Minibinder design against a RES domain-containing protein from Mucilaginibacter

A tryptophan on one of the target's helices is the landmark of this site. The target, a RES domain-containing protein from Mucilaginibacter (possibly one domain of it), flanks that residue with a phenylalanine and leucines, and the surface continues across neighbouring strands and loops. All structures and outcomes here were predicted by computation, and none came from an experiment.

Target sequence: MSFKVFHSSPVQGLSVIEPRFSLTHKRLWVYATKSPIMSAPFLSNLGGDLTCYVGKEIVENRSFILERNPGLFDQRYLNKKGSIYMLPGDTFIENQTSWKEELVSEVAVPVLDEFKIDNVKDFLFWLKELNLLDIYLIPEDGLLYG

Starting binder: NEEDEEEEEMSRVLKPFIAWLIFRANREEFVEIYRGKNPEKKKKLMDFLIKHGLLSRDLFEELMR

Folding the sequences together gives this model.
Amino acid sequence: MSFKVFHSSPVQGLSVIEPRFSLTHKRLWVYATKSPIMSAPFLSNLGGDLTCYVGKEIVENRSFILERNPGLFDQRYLNKKGSIYMLPGDTFIENQTSWKEELVSEVAVPVLDEFKIDNVKDFLFWLKELNLLDIYLIPEDGLLYG
Amino acid sequence: NEEDEEEEEMSRVLKPFIAWLIFRANREEFVEIYRGKNPEKKKKLMDFLIKHGLLSRDLFEELMR
Repeated sequence: MSFKVFHSSPVQGLSVIEPRFSLTHKRLWVYATKSPIMSAPFLSNLGGDLTCYVGKEIVENRSFILERNPGLFDQRYLNKKGSIYMLPGDTFIENQTSWKEELVSEVAVPVLDEFKIDNVKDFLFWLKELNLLDIYLIPEDGLLYG
Repeated sequence: NEEDEEEEEMSRVLKPFIAWLIFRANREEFVEIYRGKNPEKKKKLMDFLIKHGLLSRDLFEELMR
């Protein structure tokens, strides 16, 4: 086994990760990243980019979550559960999406290990507290100026 | 107090996660994140590793490289 990849899902206890249809790409894929930290924002994908943007800065190799409008971070992550799954990388291919960090598999992939998260919002902020992930929220008063 | 309870809950979840990241998942990712941080942020991560017994000599040498 040459490398491992990570897939996050709101569903816990899976032994196999099945390809799912992507409306954006019109393909049946299992999505993964090489980093469990980069994967963690996808423990919930409610609303996708319309709620929070997920990225990685090249300069600091820093994963981040950017809230799109006030309250949307909570809408996506509050009171959610999920798991980060460790998968073999053998069937994954790079550069199939617009995200450099994202890999896809056209076939179902067995689970090697699972890290369960019982409170996704808390987990993400605890990663922020240890400087492993950045989180940028939009204040409700809207007084941020660039 | 509430801050102590939050810190203990944070540690209860993050200790196993960081151990999982370093020893099973992607040690290189953790090292690169650490190296990219300013001294204050590095200290916070280092203190966490020491407090929870997650720092080996080999890991320390990689972090300081």

The 65-residue binder began with its first helix lying along the site, from target Trp126 to target Phe6 and Asp113. Its second and third helices and the connecting loops met the target around Ser35 and from Glu129 to Leu132. Each mutant was made from the best design so far and compared with it. Substitutions always refer to the binder.

Mutant 1. Leu14Glu + Phe17Leu changed the first helix, where Leu14 lay against target Phe123, Trp126 and Leu130, and Phe17 sat among target Ile37, Ile84, Phe115, Phe123 and Leu127. The mutant came out far behind in the prediction, with no reliable placement on the target. A carboxylate is costly to bury, and leucine fills less space than phenylalanine, so either could have been responsible.

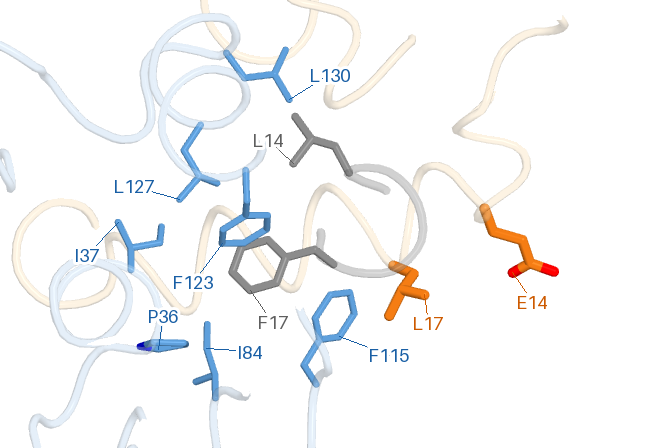
Leu14Glu + Phe17Leu overlaid on the earlier pose near target Ile37, Phe115, Phe123 and Leu130, with old side chains in gray, new ones in orange and target residues in blue. Throughout, dashed lines are the polar contacts of just the one model drawn; the text goes by what most predictions agree on, which may be fewer bonds.

Mutant 2. Ala19Ser + Asn38Asp altered a first-helix residue and a loop residue, neither in steady contact with the target. The pair was predicted to be beneficial and was carried forward. The new residues also stayed clear of the target, and binder Trp20 lost its packing against target Asp113, so the contacts did not explain the gain. Aspartate may have stabilised the start of the binder's third helix, but its effect was not separated from the serine's.

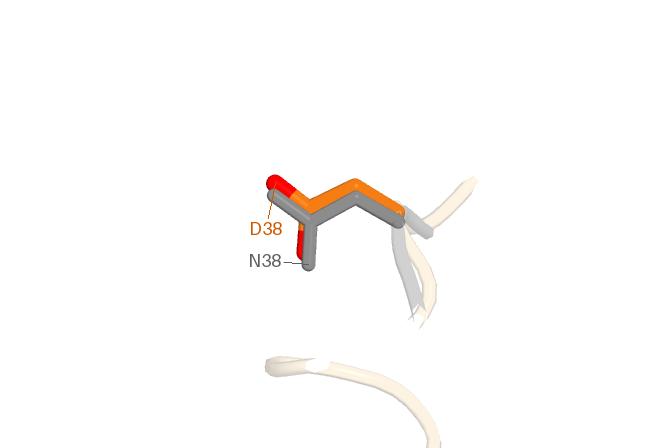
Asn38Asp, with no target residue near enough to be drawn.

Mutant 3. Phe17Val + Leu21Thr replaced the ring in the target's hydrophobic hollow and the leucine resting on target Pro36 and Ile37. In the prediction it fell far behind, and no trustworthy complex emerged. Both replacements are smaller and beta-branched, which probably left gaps at the interface and weakened the helix.

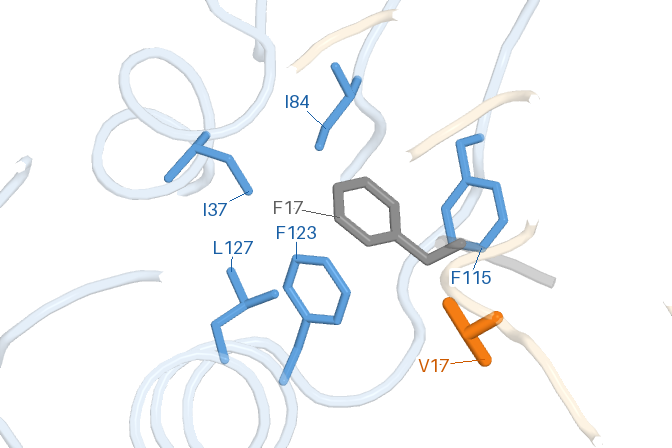
Phe17Val overlaid on the earlier pose among target Ile37, Ile84, Phe115, Phe123 and Leu127.

Mutant 4. Leu14Glu + Pro16Leu took in the leucine beside target Phe123, Trp126 and Leu130 and the proline touching target Phe115. It was predicted to be strongly deleterious, and its position on the target was uncertain. The glutamate, shared with mutant 1, made a buried charge the likely culprit, although losing proline could also have reshaped the helix.

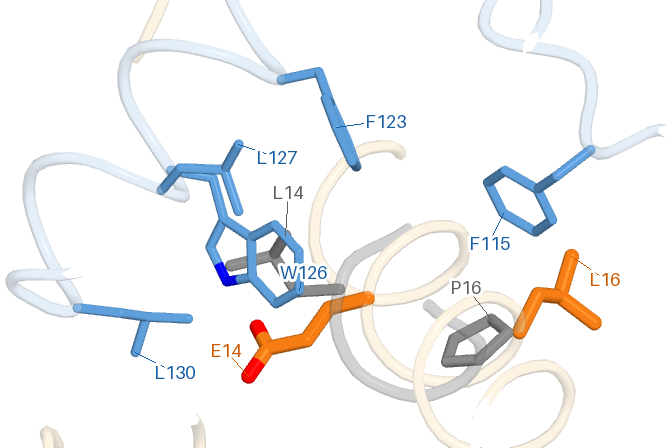
Leu14Glu + Pro16Leu with target Phe115, Phe123, Trp126, Leu127 and Leu130.

Mutant 5. Phe17His + Glu32Ile changed the ring seated by target Phe115 and Phe123, and a second-helix glutamate that hydrogen-bonded to target Asn61. This combination came out far behind, without a dependable predicted pose. Histidine is aromatic but smaller and more polar, plausibly a poor match for a greasy hollow, and isoleucine cannot make the glutamate's hydrogen bond.

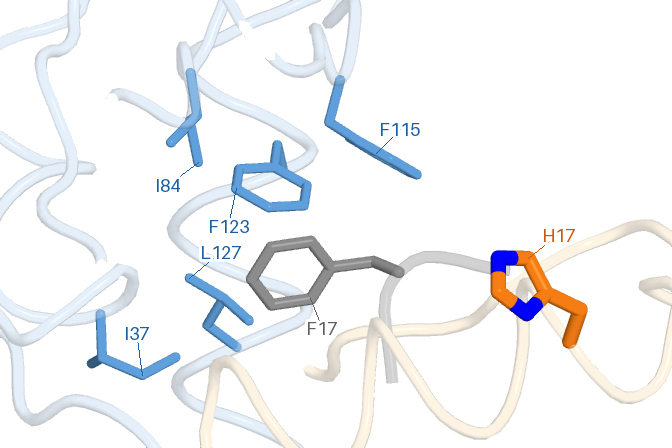
Phe17His overlaid on the earlier pose, surrounded by target Ile37, Ile84, Phe115, Phe123 and Leu127.

Mutant 6. In Glu9Leu + Lys37Met, the original glutamate lay on target Trp126, while the loop lysine packed against target Asn131 and hydrogen-bonded to its backbone. The prediction put the mutant far behind. Leu9 still touched the tryptophan, but Met37 met target Leu132 instead of Asn131. Binder Lys41 gained contacts with target Glu129 and Leu130, while binder Met10, Leu14 and Phe17 lost target Glu129, Phe123 and Leu127, respectively. The binder seemed to have shifted at the expense of its central packing.

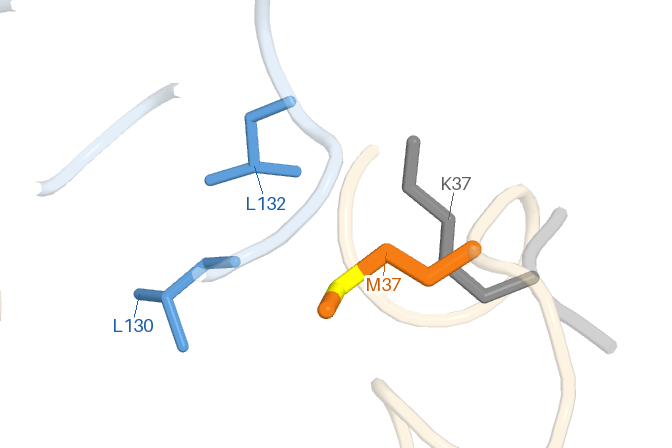
Lys37Met near target Leu130 and Leu132, with the old binder overlaid on the new pose.

Mutant 7. Ile33Pro + Lys41Leu replaced a second-helix residue touching target Ile37 and Leu132 and a third-helix residue touching target Asn131. The predicted effect was severely deleterious, leaving no credible docked arrangement. Proline lacks the backbone hydrogen a helix needs and may have distorted this one, while leucine put a nonpolar group beside a polar target residue.

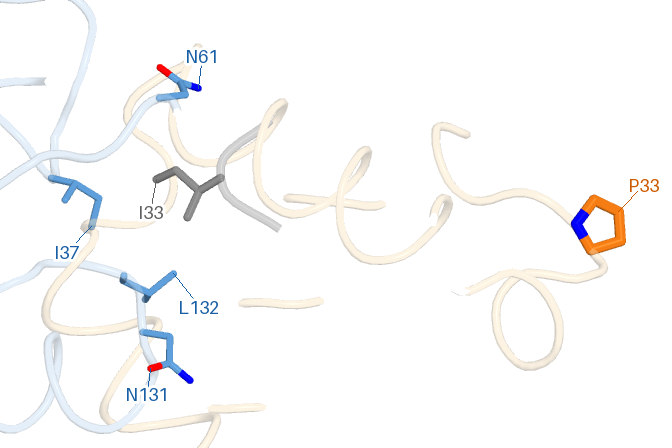
Ile33Pro overlaid on the earlier pose near target Ile37, Asn61, Asn131 and Leu132.

Mutant 8. Arg24Lys + Lys41Ile involved the arginine that formed a salt bridge with target Asp113 and a backbone hydrogen bond with target Lys4, plus the lysine beside target Asn131. It came out far behind in the prediction. Lys24 kept both interactions and Ile41 still touched the asparagine, so local contacts explained little. Elsewhere, binder Met10 and Lys44 stopped packing on target Glu129 and binder Leu14 left target Phe123, suggesting a looser overall fit.

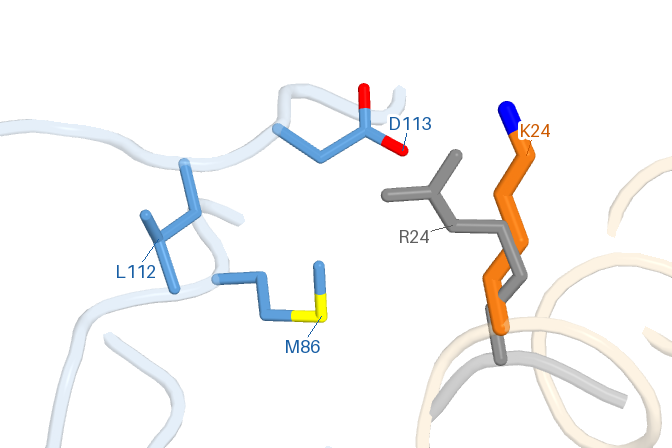
Arg24Lys with target Met86, Leu112 and Asp113.

Mutant 9. Leu14Phe + Ala25Lys changed the residue against target Phe123, Trp126 and Leu130, and the alanine against target Phe6. The pair was predicted to be highly deleterious, and the binder found no convincing position. Both side chains grew, so crowding was a reasonable explanation, though which position suffered was unresolved.

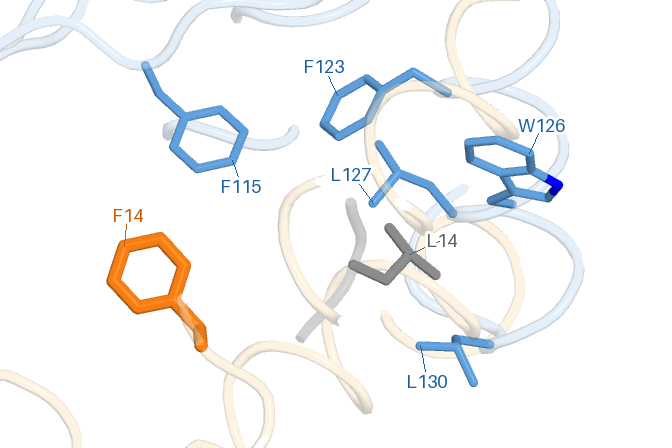
Leu14Phe overlaid on the earlier pose beside target Phe115, Phe123, Trp126, Leu127 and Leu130.

Mutant 10. Arg24Ile + Glu29Asp replaced the salt-bridge partner of target Asp113 and a second-helix glutamate that hydrogen-bonded to target Ser35 and packed on it and on target Ile37. The mutant trailed far behind in the prediction and could not be placed with confidence. Isoleucine cannot pair with an acid, and the shorter aspartate may have fallen short of the serine.

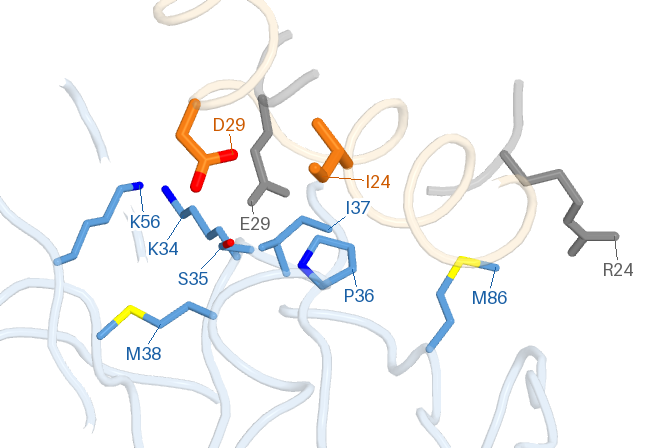
Arg24Ile + Glu29Asp overlaid on the earlier pose near target Lys34, Ser35, Pro36, Ile37 and Met86.

Mutant 11. Glu9Lys + Lys37Leu returned to the glutamate on target Trp126 and the lysine bonded to the backbone of target Asn131. It came out ahead in the prediction and became the best design so far, retaining Ser19 and Asp38. Lys9 lay on the tryptophan, and Leu37 packed on target Arg62 and Asn131 without the old hydrogen bond. Binder Ile18 gained target Leu132, while binder Phe17 lost target Ile84 and binder Lys44 stopped packing on target Glu129. Lysine may have suited the aromatic ring better than an acid did, and leucine avoided a positive charge near the arginine. Neither was tested alone, and mutant 6 argued against hydrophobicity at these positions being enough.

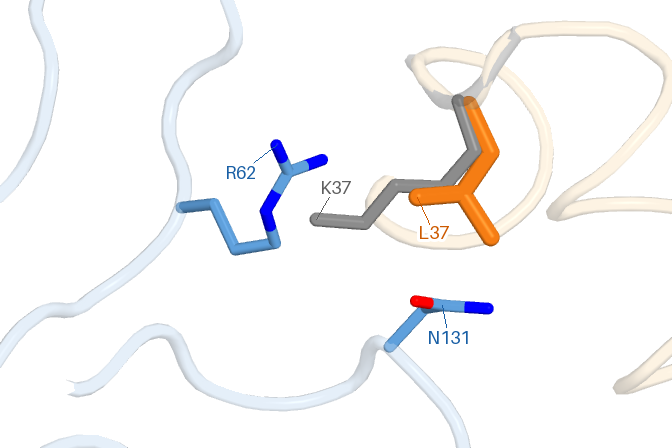
Lys37Leu with target Arg62 and Asn131.

Mutant 12. Ala25Leu + Leu37Lys altered the alanine on target Phe6 and the leucine on target Arg62 and Asn131. The prediction placed it behind, so it was dropped. Leu25 reached target Lys4 as well as Phe6, but Lys37 only grazed target Glu60. Binder Phe17 and Trp20 exchanged some partners, and binder Ile18 lost target Leu132. Lost loop packing or extra bulk at position 25 could each have accounted for this.

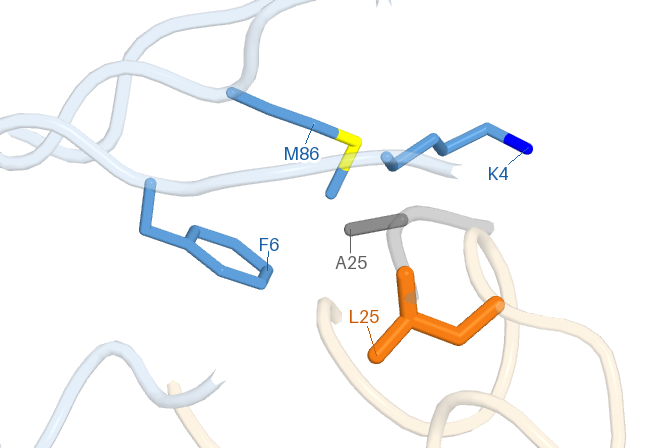
Ala25Leu near target Lys4, Phe6 and Met86, with the old binder overlaid on the new pose.

Mutant 13. Glu6Pro + Leu37Arg changed a first-helix glutamate hydrogen-bonded to target Trp126 and, again, the leucine beside target Arg62 and Asn131. These substitutions were predicted to be deleterious. Pro6 made no lasting contact. Arg37 bonded to the backbone of target Asn131 and packed on target Arg62, bringing like charges together. Binder Glu32 gained a hydrogen bond to target Asn61 and binder Lys44 packed on target Glu129, but repulsion and the lost tryptophan bond may have outweighed these.

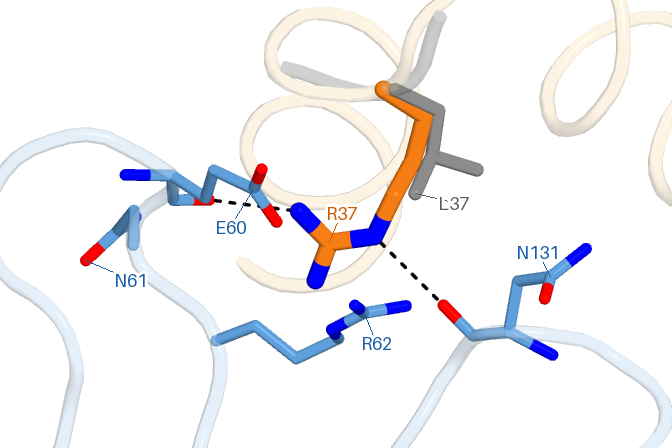
Leu37Arg with target Glu60, Asn61, Arg62 and Asn131.

Mutant 14. Ala25Pro + Glu29His replaced the alanine touching target Phe6 and the glutamate at target Ser35 and Ile37. The result lay far behind in the prediction. His29 kept the glutamate's contacts, adding target Met38 and a hydrogen bond to the backbone of target Asn61. Pro25, however, left the phenylalanine and merely brushed target Ser2, and binder Asn26 came off target Pro36. Proline may have disturbed the end of the first helix, though the histidine could not be cleared.

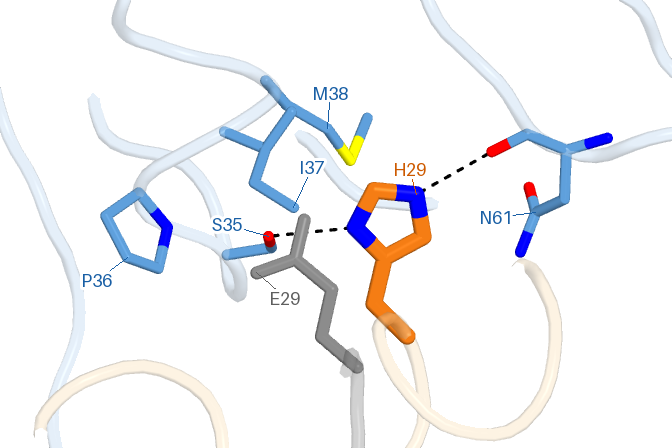
Glu29His with target Ser35, Pro36, Ile37, Met38 and Asn61.

Mutant 15. Phe30Gln + Lys41Arg changed a second-helix ring resting on target Leu132 and the lysine that touched target Asn131, close to the like-charged target Arg62. A large deleterious effect was predicted. Gln30 only skimmed target Lys34, Ser35 and Pro36. Arg41 gained a salt bridge to target Asp134 but also pressed against target Arg62. Binder Ile18 lost target Leu132, and binder Asn26 lost target Lys34 and Pro36. Uncovering the target leucine probably cost more than the salt bridge returned.

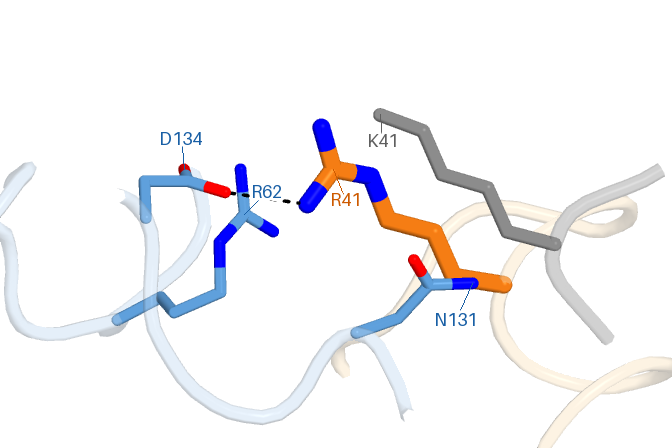
Lys41Arg with target Arg62, Asn131 and Asp134.

Mutant 16. Glu29Lys + Lys41Gln replaced the hydrogen-bond partner of target Ser35 and the lysine near target Arg62 and Asn131. This mutant came out far behind in the prediction. Gln41 removed the charge conflict and bonded to the backbone of target Asn131. Lys29 left the serine for target Phe6 and the backbone of target Lys34, while binder Asn26 lost that backbone bond and target Pro36, and binder Ile18 lost target Leu132. The charge reversal may have displaced this polar part of the interface.

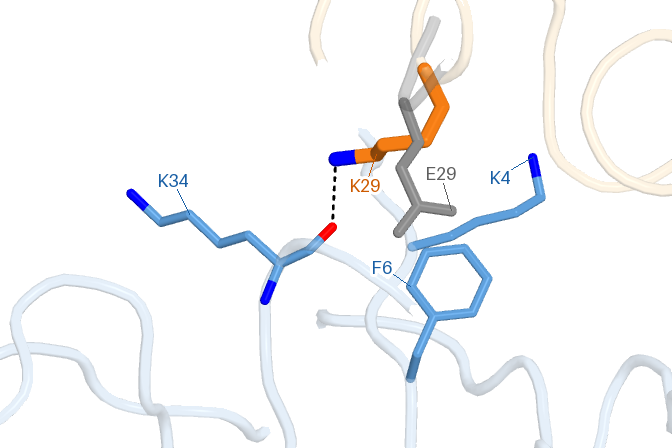
Glu29Lys near target Lys4, Phe6 and Lys34, with the old binder overlaid on the new pose.

The best design overall was mutant 11, carrying Glu9Lys + Ala19Ser + Lys37Leu + Asn38Asp. It came out far ahead of the starting binder in the prediction, with a confidently modelled interface.

Final binder: NEEDEEEEKMSRVLKPFISWLIFRANREEFVEIYRGLDPEKKKKLMDFLIKHGLLSRDLFEELMR

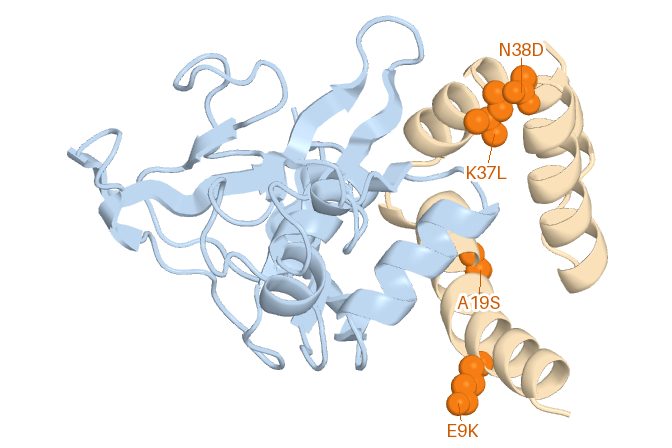
The final complex, with the target in pale blue, the binder in pale orange and side chains differing from the start as orange spheres.

Because substitutions came in pairs, preferences at single positions remain inferences. The predictions favored a hydrophobic face on the binder's first helix: Met10, Val13 and Leu14 around target Trp126, Phe17 in the hollow by target Phe115 and Phe123, and Trp20 and Leu21 over target Pro36. Every mutant that altered Leu14 or Phe17 fell far behind, pointing to a medium aliphatic side chain at the former and a large nonpolar ring at the latter. Binder Phe30 and Ile33 covered target Leu132, and binder Leu45 and Phe48 covered target Leu130.

Around that core, the predictions favored binder Arg24 opposite target Asp113, a small Ala25 against target Phe6, Glu29 at target Ser35, and Glu6 and Lys9 at target Trp126. Leucine was preferred at binder position 37, beside target Arg62, and no mutant replacing binder Lys41 came out ahead despite its nearness to that arginine. The predictions disfavored charge or altered size in the hydrophobic core, new prolines in helices, a basic residue at position 37, and extra edge contacts gained while existing packing was lost.